The target was a VapC family toxin of a type II toxin-antitoxin system from Nitriliruptoria.

Target sequence: MTLLIDTSVIMYAGGAAHPHREACRAVLQQVADGHLDAVVSTEVVQEILHRFSRGDRDIGVRMARSVLDLFGTLVPVDRAVMADATVRFRSAAELSARDALHAATCAVHGLEAIVSVDTDFDGLPDVRRVPPEALDQRH

Starting binder sequence: MSFEERKRALLAELARADAEGEVTDLDSPEDLALFMKIFDIIFAFLKVRQEEREERRRTGHRGGRR

Structure prediction before any mutation:
Amino acid sequence: MTLLIDTSVIMYAGGAAHPHREACRAVLQQVADGHLDAVVSTEVVQEILHRFSRGDRDIGVRMARSVLDLFGTLVPVDRAVMADATVRFRSAAELSARDALHAATCAVHGLEAIVSVDTDFDGLPDVRRVPPEALDQRH
Amino acid sequence: MSFEERKRALLAELARADAEGEVTDLDSPEDLALFMKIFDIIFAFLKVRQEEREERRRTGHRGGRR
Repeated sequence: MTLLIDTSVIMYAGGAAHPHREACRAVLQQVADGHLDAVVSTEVVQEILHRFSRGDRDIGVRMARSVLDLFGTLVPVDRAVMADATVRFRSAAELSARDALHAATCAVHGLEAIVSVDTDFDGLPDVRRVPPEALDQRH
Repeated sequence: MSFEERKRALLAELARADAEGEVTDLDSPEDLALFMKIFDIIFAFLKVRQEEREERRRTGHRGGRR
């Protein structure tokens, strides 16, 4: 089962204050160990660079490089993904553009689910959210 | 330094960094600095685990695949 990792998993593992932090760290450890078949999309790298574009550009580069090192394969955000994300953004008022894009990536590329702490994904009938906590019990 | 020693040292470093404070606002220079310190430690630790896995694959694995 190949899972799409949401950017929030990476950010919360890095110490953002959130009750899901330890579960996010455990998910990334399973990826590093080869115990979890997971990918990120090319949009995750864009989100990281964008977040640190306001004067901390070296931080953004270092984070992006670390993600690229951990995840050997990036799923492309192509025309089909962008078209699907646009429909989702219009149809689901609770979804940000970023989250609509991640959901569309799962649907278009046949990924079973997205690993995310964001419960807004629970409202989408064609995308299954897997909370990080659901994955940390396997080891 | 062995993989186990590197992993143990990084986890100890992580525990100390986690105790320094809370990261609540990445627009705050202090919180951002702590965030990046923690992030670097975590990804160094993940890199060691990934390197260990890759080394086992390259050497035909001393622990054996069965």

All structures and binding effects described here were computed rather than measured, and they may be mistaken.

The first step was F35W, in the binder's second helix, where Phe35 lay against the target's Met11, Gly14 and Met63. The variant was predicted to bind far worse. Tryptophan kept those neighbors, reached the target's Gly15 and Phe52, and hydrogen-bonded to the Gly14 backbone, while the binder's Val23 and Phe39 drew away from the glycines. The larger ring may have fitted poorly among the existing side chains, and the starting design remained the incumbent.

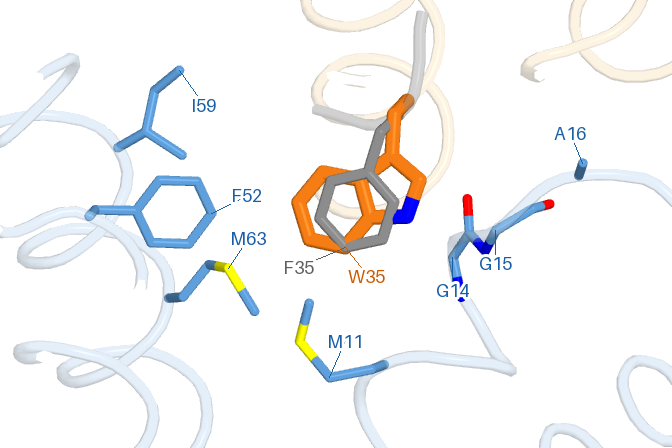
F35W near the target's Met11, Gly14, Phe52 and Met63, with the old side chain in gray, the new one in orange and target residues in blue. Dashes in these pictures mark polar contacts in a single prediction; the description keeps to bonds found in a majority of the models.

Step 2 combined F39L/L46H/R53K along the same helix. Phe39 had touched the target's Gly14, Met63 and Ser66; Leu46 its Leu28, Gln29 and Ala32; and Arg53 its Val31, Asp33 and Gly34. Predicted affinity was much lower, and no reliable bound arrangement emerged. Polar histidine may have suited the largely nonpolar patch poorly, though any of the swaps could have been responsible.

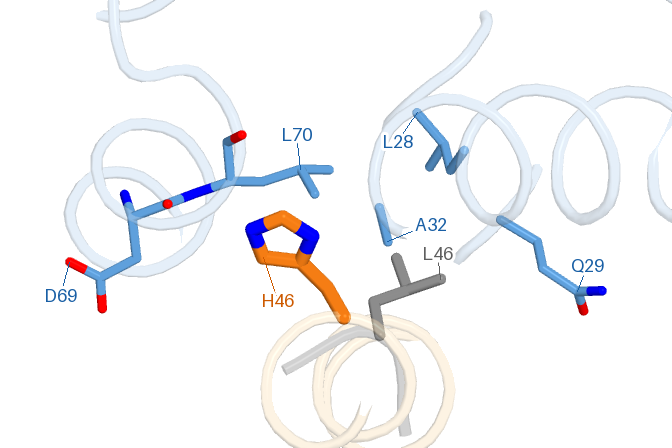
L46H, laid onto the earlier design's pose, beside the target's Leu28, Gln29 and Ala32.

In I42S/F43V/Q50Y, the outgoing Ile42 had rested on the target's Arg25, Phe43 on its Leu28, Ser66 and Leu70, and Gln50 had hydrogen-bonded to the Leu70 backbone. This was a far poorer predicted binder, with no dependable placement. Shrinking adjacent hydrophobic side chains probably removed much of the surface that seated the helix.

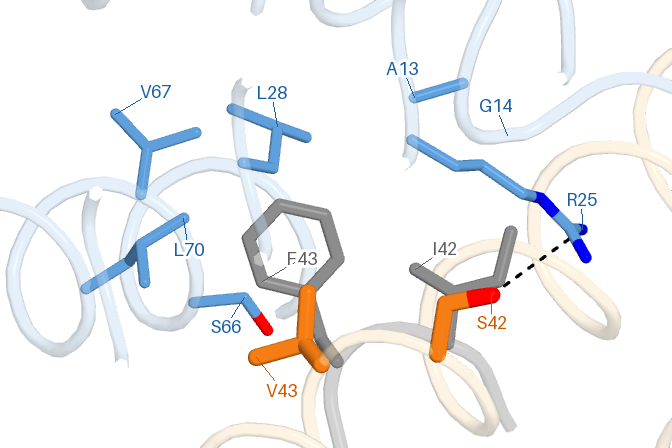
F43V and I42S with the target's Arg25, Leu28, Ser66 and Leu70.

Step 4, R53L, replaced an arginine that hydrogen-bonded to the backbone of the target's Val31 and lay against its Asp33 and Gly34. The swap was predicted to be harmful. Leucine touched only Asp33, and the binder's Arg49 stopped packing against that residue. A long, positively charged side chain seemed better suited to this acidic edge.

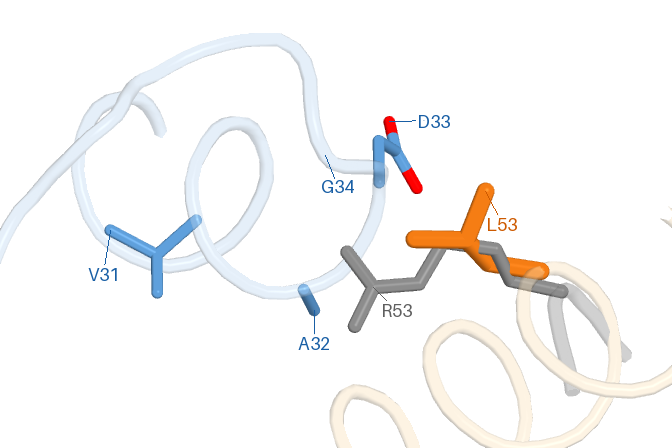
R53L beside the target's Val31, Asp33 and Gly34.

Next came L32Y, at a leucine in the second helix that met the target's Phe52, Asp56 and Ile59. Predicted affinity fell sharply. Tyrosine had the same partners, so the contacts did not explain the loss.

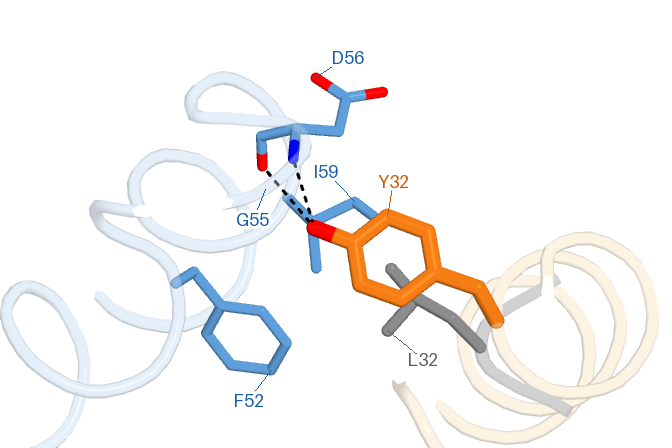
L32Y among the target's Phe52, Asp56 and Ile59.

D27E lengthened an acidic residue in the binder's loop that had no lasting contact with the target. The swap was predicted to be harmless, with no gain to justify keeping it. Glutamate found no steady partner either. The binder's Val23 and Phe39 lost the same glycine contacts as in step 1, so those losses alone were unlikely to explain that earlier result.

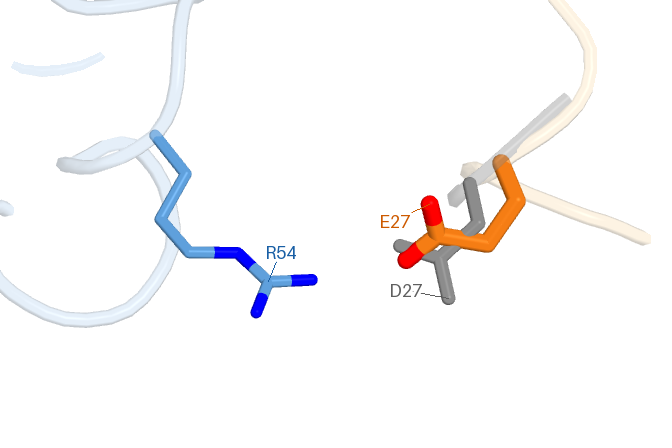
D27E with the target's Arg54.

Step 7 was V23M/M36F/F43L. Val23, in the loop, had lain on the target's Gly15 and Ala16 and shared a backbone hydrogen bond with its Ala17. Met36 had touched the target's Ile59 and Met63, and Phe43 its Leu28, Ser66 and Leu70. The design was predicted to bind much worse, and its position was uncertain. All the new residues were hydrophobic, suggesting that shape mattered as well as oiliness.

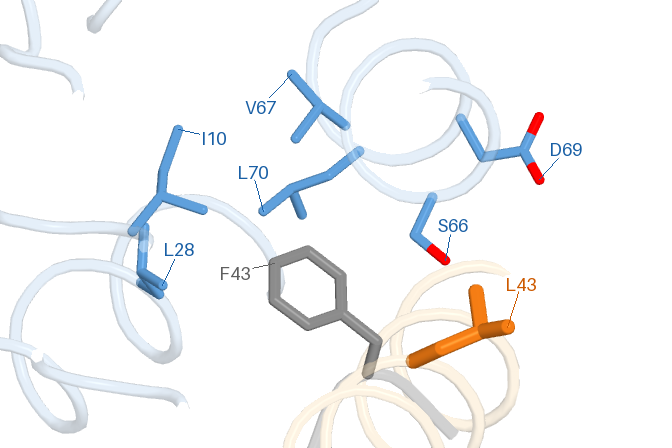
F43L, laid onto the earlier design's pose, near the target's Leu28, Ser66 and Leu70.

F39Y/F43N/L46M changed a stripe of the second helix that ran from the target's Gly14 and Met63 past Leu70 to Ala32. Predicted affinity was far lower, without a trustworthy pose. Bringing a hydroxyl and an amide into a nonpolar interface may have been costly, since such groups give up water when buried.

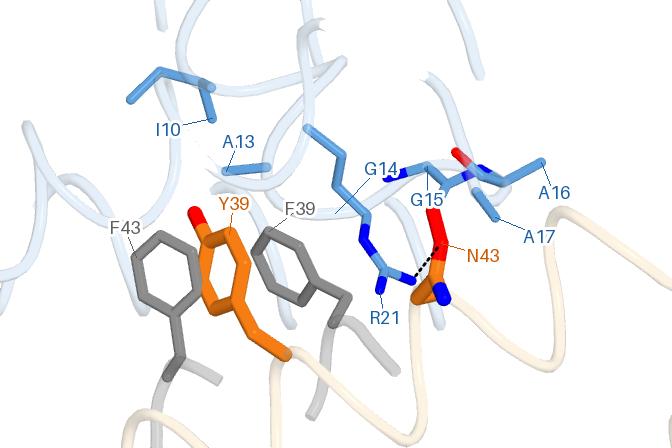
F39Y and F43N with the target's Ile10, Ala13, Gly14 and Gly15.

Step 9, Q50L, removed the glutamine that hydrogen-bonded to the backbone of the target's Leu70. Predicted binding was about the same, and the incumbent stayed. Leucine merely grazed the target's Ala32 and Asp69, so the hydrogen bond apparently contributed little in this design.

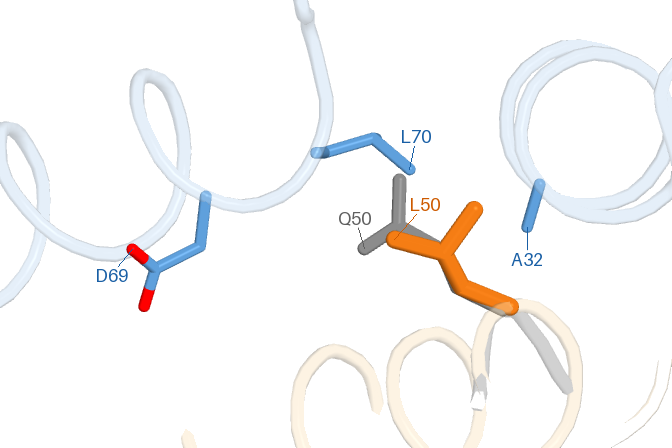
Q50L near the target's Ala32, Asp69 and Leu70.

V23Y returned to the loop valine that lay along the target's Gly15, Ala16 and Ala17. The result was a poorer predicted binder. Tyrosine hydrogen-bonded to the backbone of the target's Gly14 and Gly15 and still touched Ala16, but the link to Ala17 disappeared. Its bulk may have kept the loops from lying comfortably together.

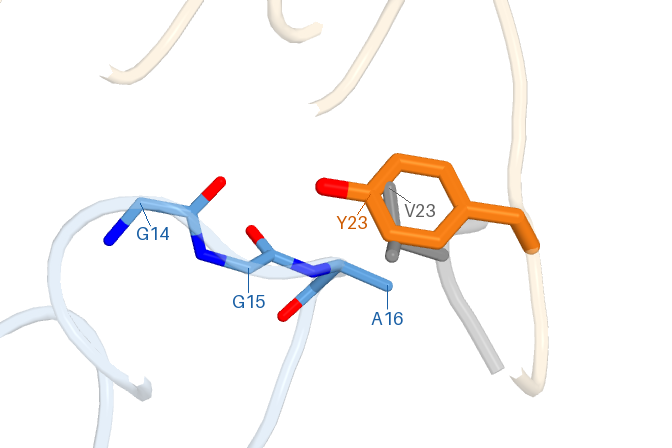
V23Y beside the target's Gly14, Gly15 and Ala16.

Step 11 brought D27S/L32A/R49P. Asp27 had no steady partner, Leu32 touched the target's Phe52, Asp56 and Ile59, and Arg49 lay on its Gln29 and formed a salt bridge with its Asp33. The combination was predicted to be very harmful and gave no convincing complex. Alanine offered less packing surface, while proline removed the charge and probably distorted the helix.

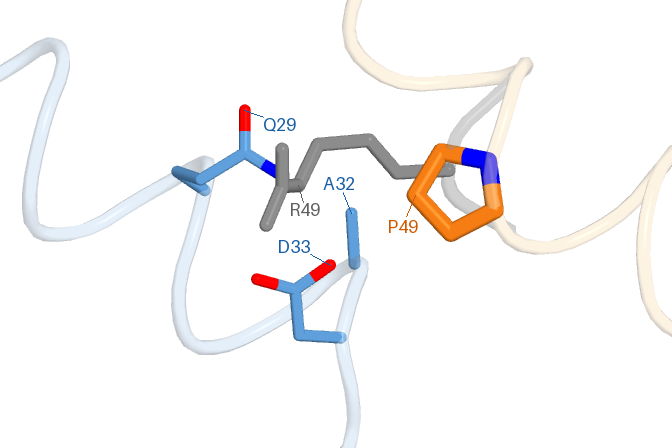
R49P with the target's Gln29, Ala32 and Asp33.

D18W/F43S/Q50W involved both helices. Asp18, in the first, had formed salt bridges with the target's Arg21 and Arg25, close to its like-charged Glu22; Phe43 and Gln50 both met its Leu70. The variant was predicted to bind far worse and could not be placed with confidence. Losing the Phe43 ring was again a plausible cause, though the bulky tryptophans could also have interfered.

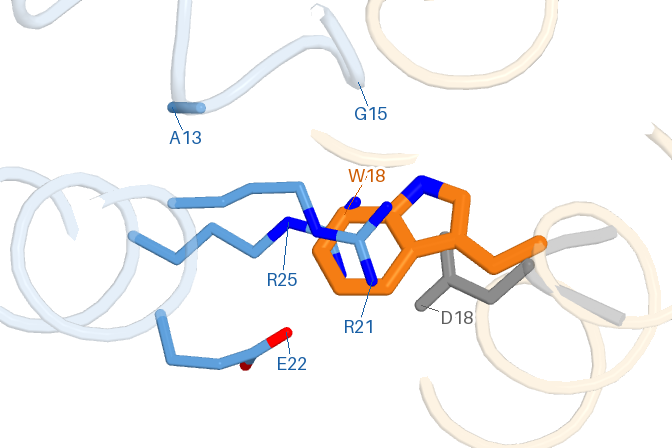
D18W, laid onto the earlier design's pose, near the target's Arg21, Glu22 and Arg25.

In step 13, L26M/L32I/R49F, the old Leu26 had touched the target's Arg51 from the loop, Leu32 its Phe52, Asp56 and Ile59, and Arg49 its Gln29 and Asp33. Predicted affinity dropped steeply. Methionine lay against the target's Phe52, isoleucine only brushed Asp56 and Ile59, and phenylalanine covered Gln29, Ala32 and Asp33 without a salt bridge. Looser packing and the missing charge pair may both have contributed.

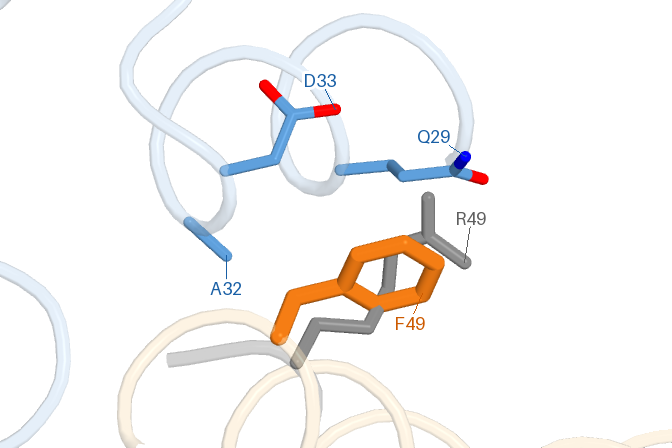
R49F against the target's Gln29, Ala32 and Asp33.

L26Y/F39R/R49A altered the residues facing the target's Arg51, its Gly14, Met63 and Ser66, and its Asp33, respectively. This was a much poorer predicted binder, and its docking was unresolved. Arginine at position 39 would have put a charge in mostly nonpolar surroundings, while alanine at 49 could not pair with the aspartate.

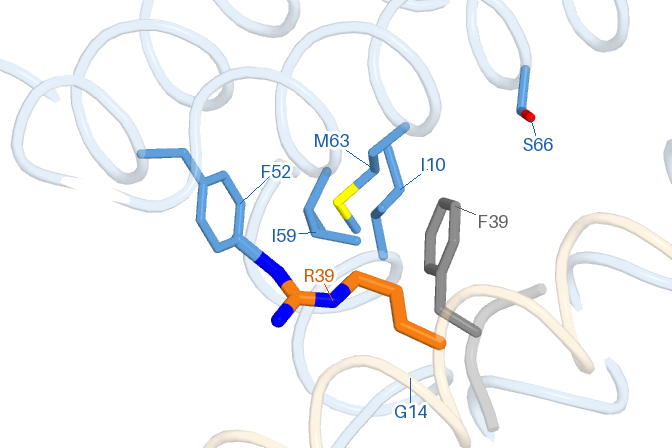
F39R with the target's Ile10, Gly14, Met63 and Ser66.

Step 15 was F39M alone, at the phenylalanine touching the target's Gly14, Met63 and Ser66. The design was predicted to bind better and became the incumbent. Methionine reached the target's Ile10 while staying on Gly14. The binder's Ile42 gained contact with the target's Ala13, although Phe43 left Leu28 and Leu70. A flexible, unbranched hydrophobic chain probably fitted this recess better than a rigid ring.

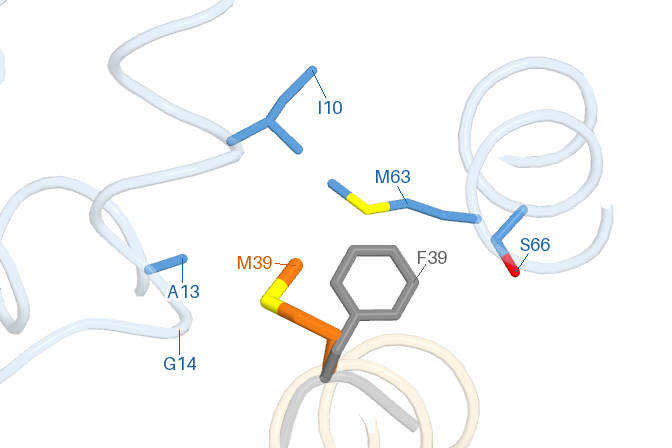
F39M among the target's Ile10, Ala13, Gly14 and Met63.

On that background came F35W/I38R/F45Y. Phe35 lay against the target's Met11, Gly14 and Met63, Ile38 against its Gly14, and Phe45 against its Gln29. Predicted affinity was higher, and all three swaps joined F39M in the new incumbent. Tryptophan hydrogen-bonded to the backbone of the target's Met11 and added contact with Phe52. Arginine bonded to the Gly14 and Gly15 backbone despite the nearby positive charges of the target's Arg21 and Arg25, and tyrosine bonded to Gln29. The binder's Phe43 also regained the target's Leu70.

No single swap could be credited. Since F35W had been predicted to be very harmful in step 1, its effect may have depended on its neighbors, perhaps on room left by Met39.

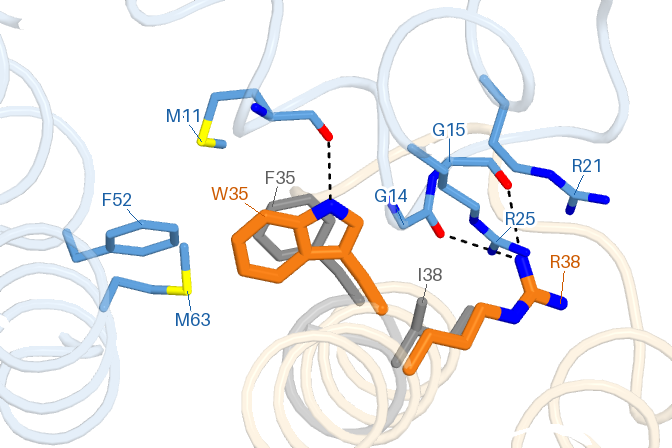
F35W and I38R with the target's Met11, Gly14, Gly15, Phe52 and Met63.

Step 17 tried D18Q/V23P/R38K. Asp18 paired with the target's Arg21 and Arg25, Val23 touched its Gly15 and now shared a backbone hydrogen bond with Ala16, and Arg38 bonded to its Gly14 and Gly15. Predicted affinity was essentially unchanged, so the incumbent stood. Glutamine hydrogen-bonded to the same arginines, lysine reproduced the bonds of Arg38, and proline lay on Gly15 and Ala16 without the backbone link. Close substitutes apparently sufficed, unless gains and losses canceled.

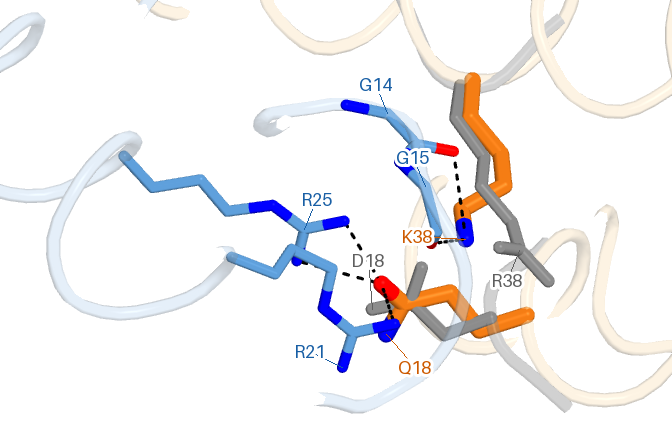
R38K and D18Q near the target's Gly14, Gly15, Arg21 and Arg25.

L14A/F43L/Q50T shortened Leu14, which rested on the target's Arg25 from the first helix; Phe43, on its Met63, Ser66 and Leu70; and Gln50, which touched its Ala32 and bonded to the Asp69 and Leu70 backbone. Together the swaps were predicted to be harmful. Alanine lost contact, leucine no longer reached Leu70, and threonine only skimmed the surface. Because Gln50 had been replaceable earlier, the reduced hydrophobic packing was the likelier cause.

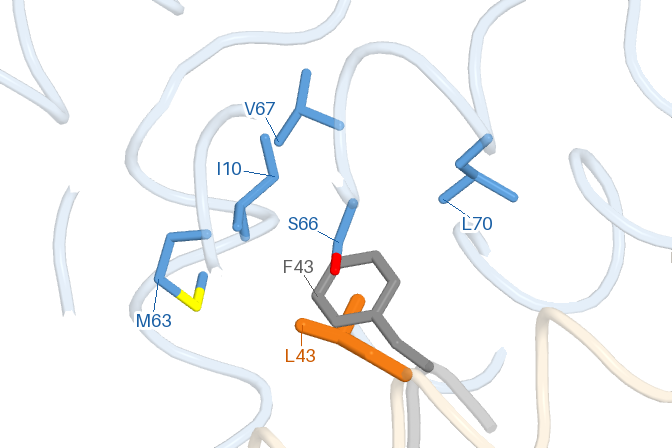
F43L beside the target's Met63, Ser66 and Leu70.

Step 19 was L14M/L46K/R53K. Leu14 touched the target's Arg25, Leu46 its Leu28, Gln29, Ala32 and Leu70, and Arg53 its Asp33 and Gly34. The variant was predicted to bind far worse, with no credible bound structure. Burying a lysine charge among the target's leucines was a likely problem, although it was not tested alone.

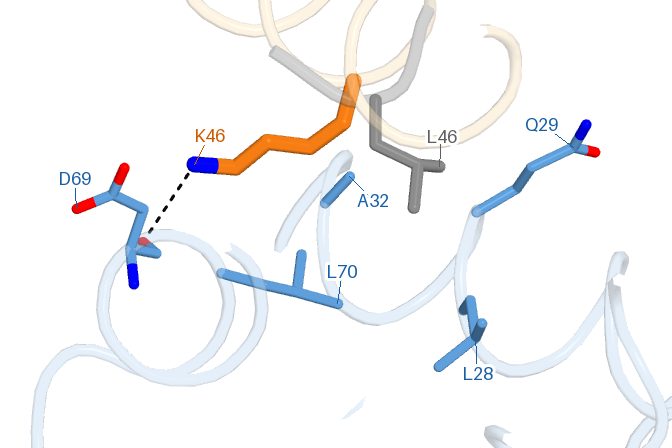
L46K with the target's Leu28, Gln29, Ala32 and Leu70.

The best design overall was the incumbent from step 16, carrying F35W/I38R/F39M/F45Y. It was predicted to bind far better than the starting design, with a confidently modelled interface.

Final binder sequence: MSFEERKRALLAELARADAEGEVTDLDSPEDLALWMKRMDIIFAYLKVRQEEREERRRTGHRGGRR

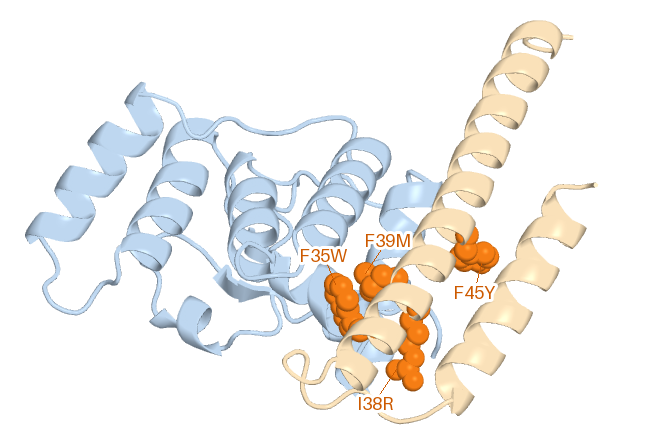
The whole final complex, with the target in pale blue, the binder in pale orange and side chains that differ from the start as orange spheres.

For this target, the predictions favored a closely fitted hydrophobic face on the binder's second helix: leucine at 32 against the target's Ile59, methionine at 36 near its Met63, flexible methionine at 39 toward its Ile10 and Gly14, and Ile42, Phe43 and Leu46 covering the surface from its Ala13 to Leu70. Every design that replaced Phe43 or Leu46 was a poorer predicted binder, though always with other swaps present. Tryptophan at 35 was favored only in the company of Arg38, Met39 and Tyr45.

Around that face, the predictions favored a long hydrogen-bond donor at 38 for the target's glycine backbone, a polar partner at 18 for its Arg21 and Arg25, tyrosine at 45 for its Gln29, and arginines at 49 and 53 near its Asp33. The binder's Asp40 also paired with the target's Arg62, but was never varied. Positions 27 and 50 tolerated the single swaps tried. The predictions argued against tyrosine at 23 or 32 and leucine at 53, and, less directly, against proline within the helix and small, polar or charged residues in the hydrophobic face.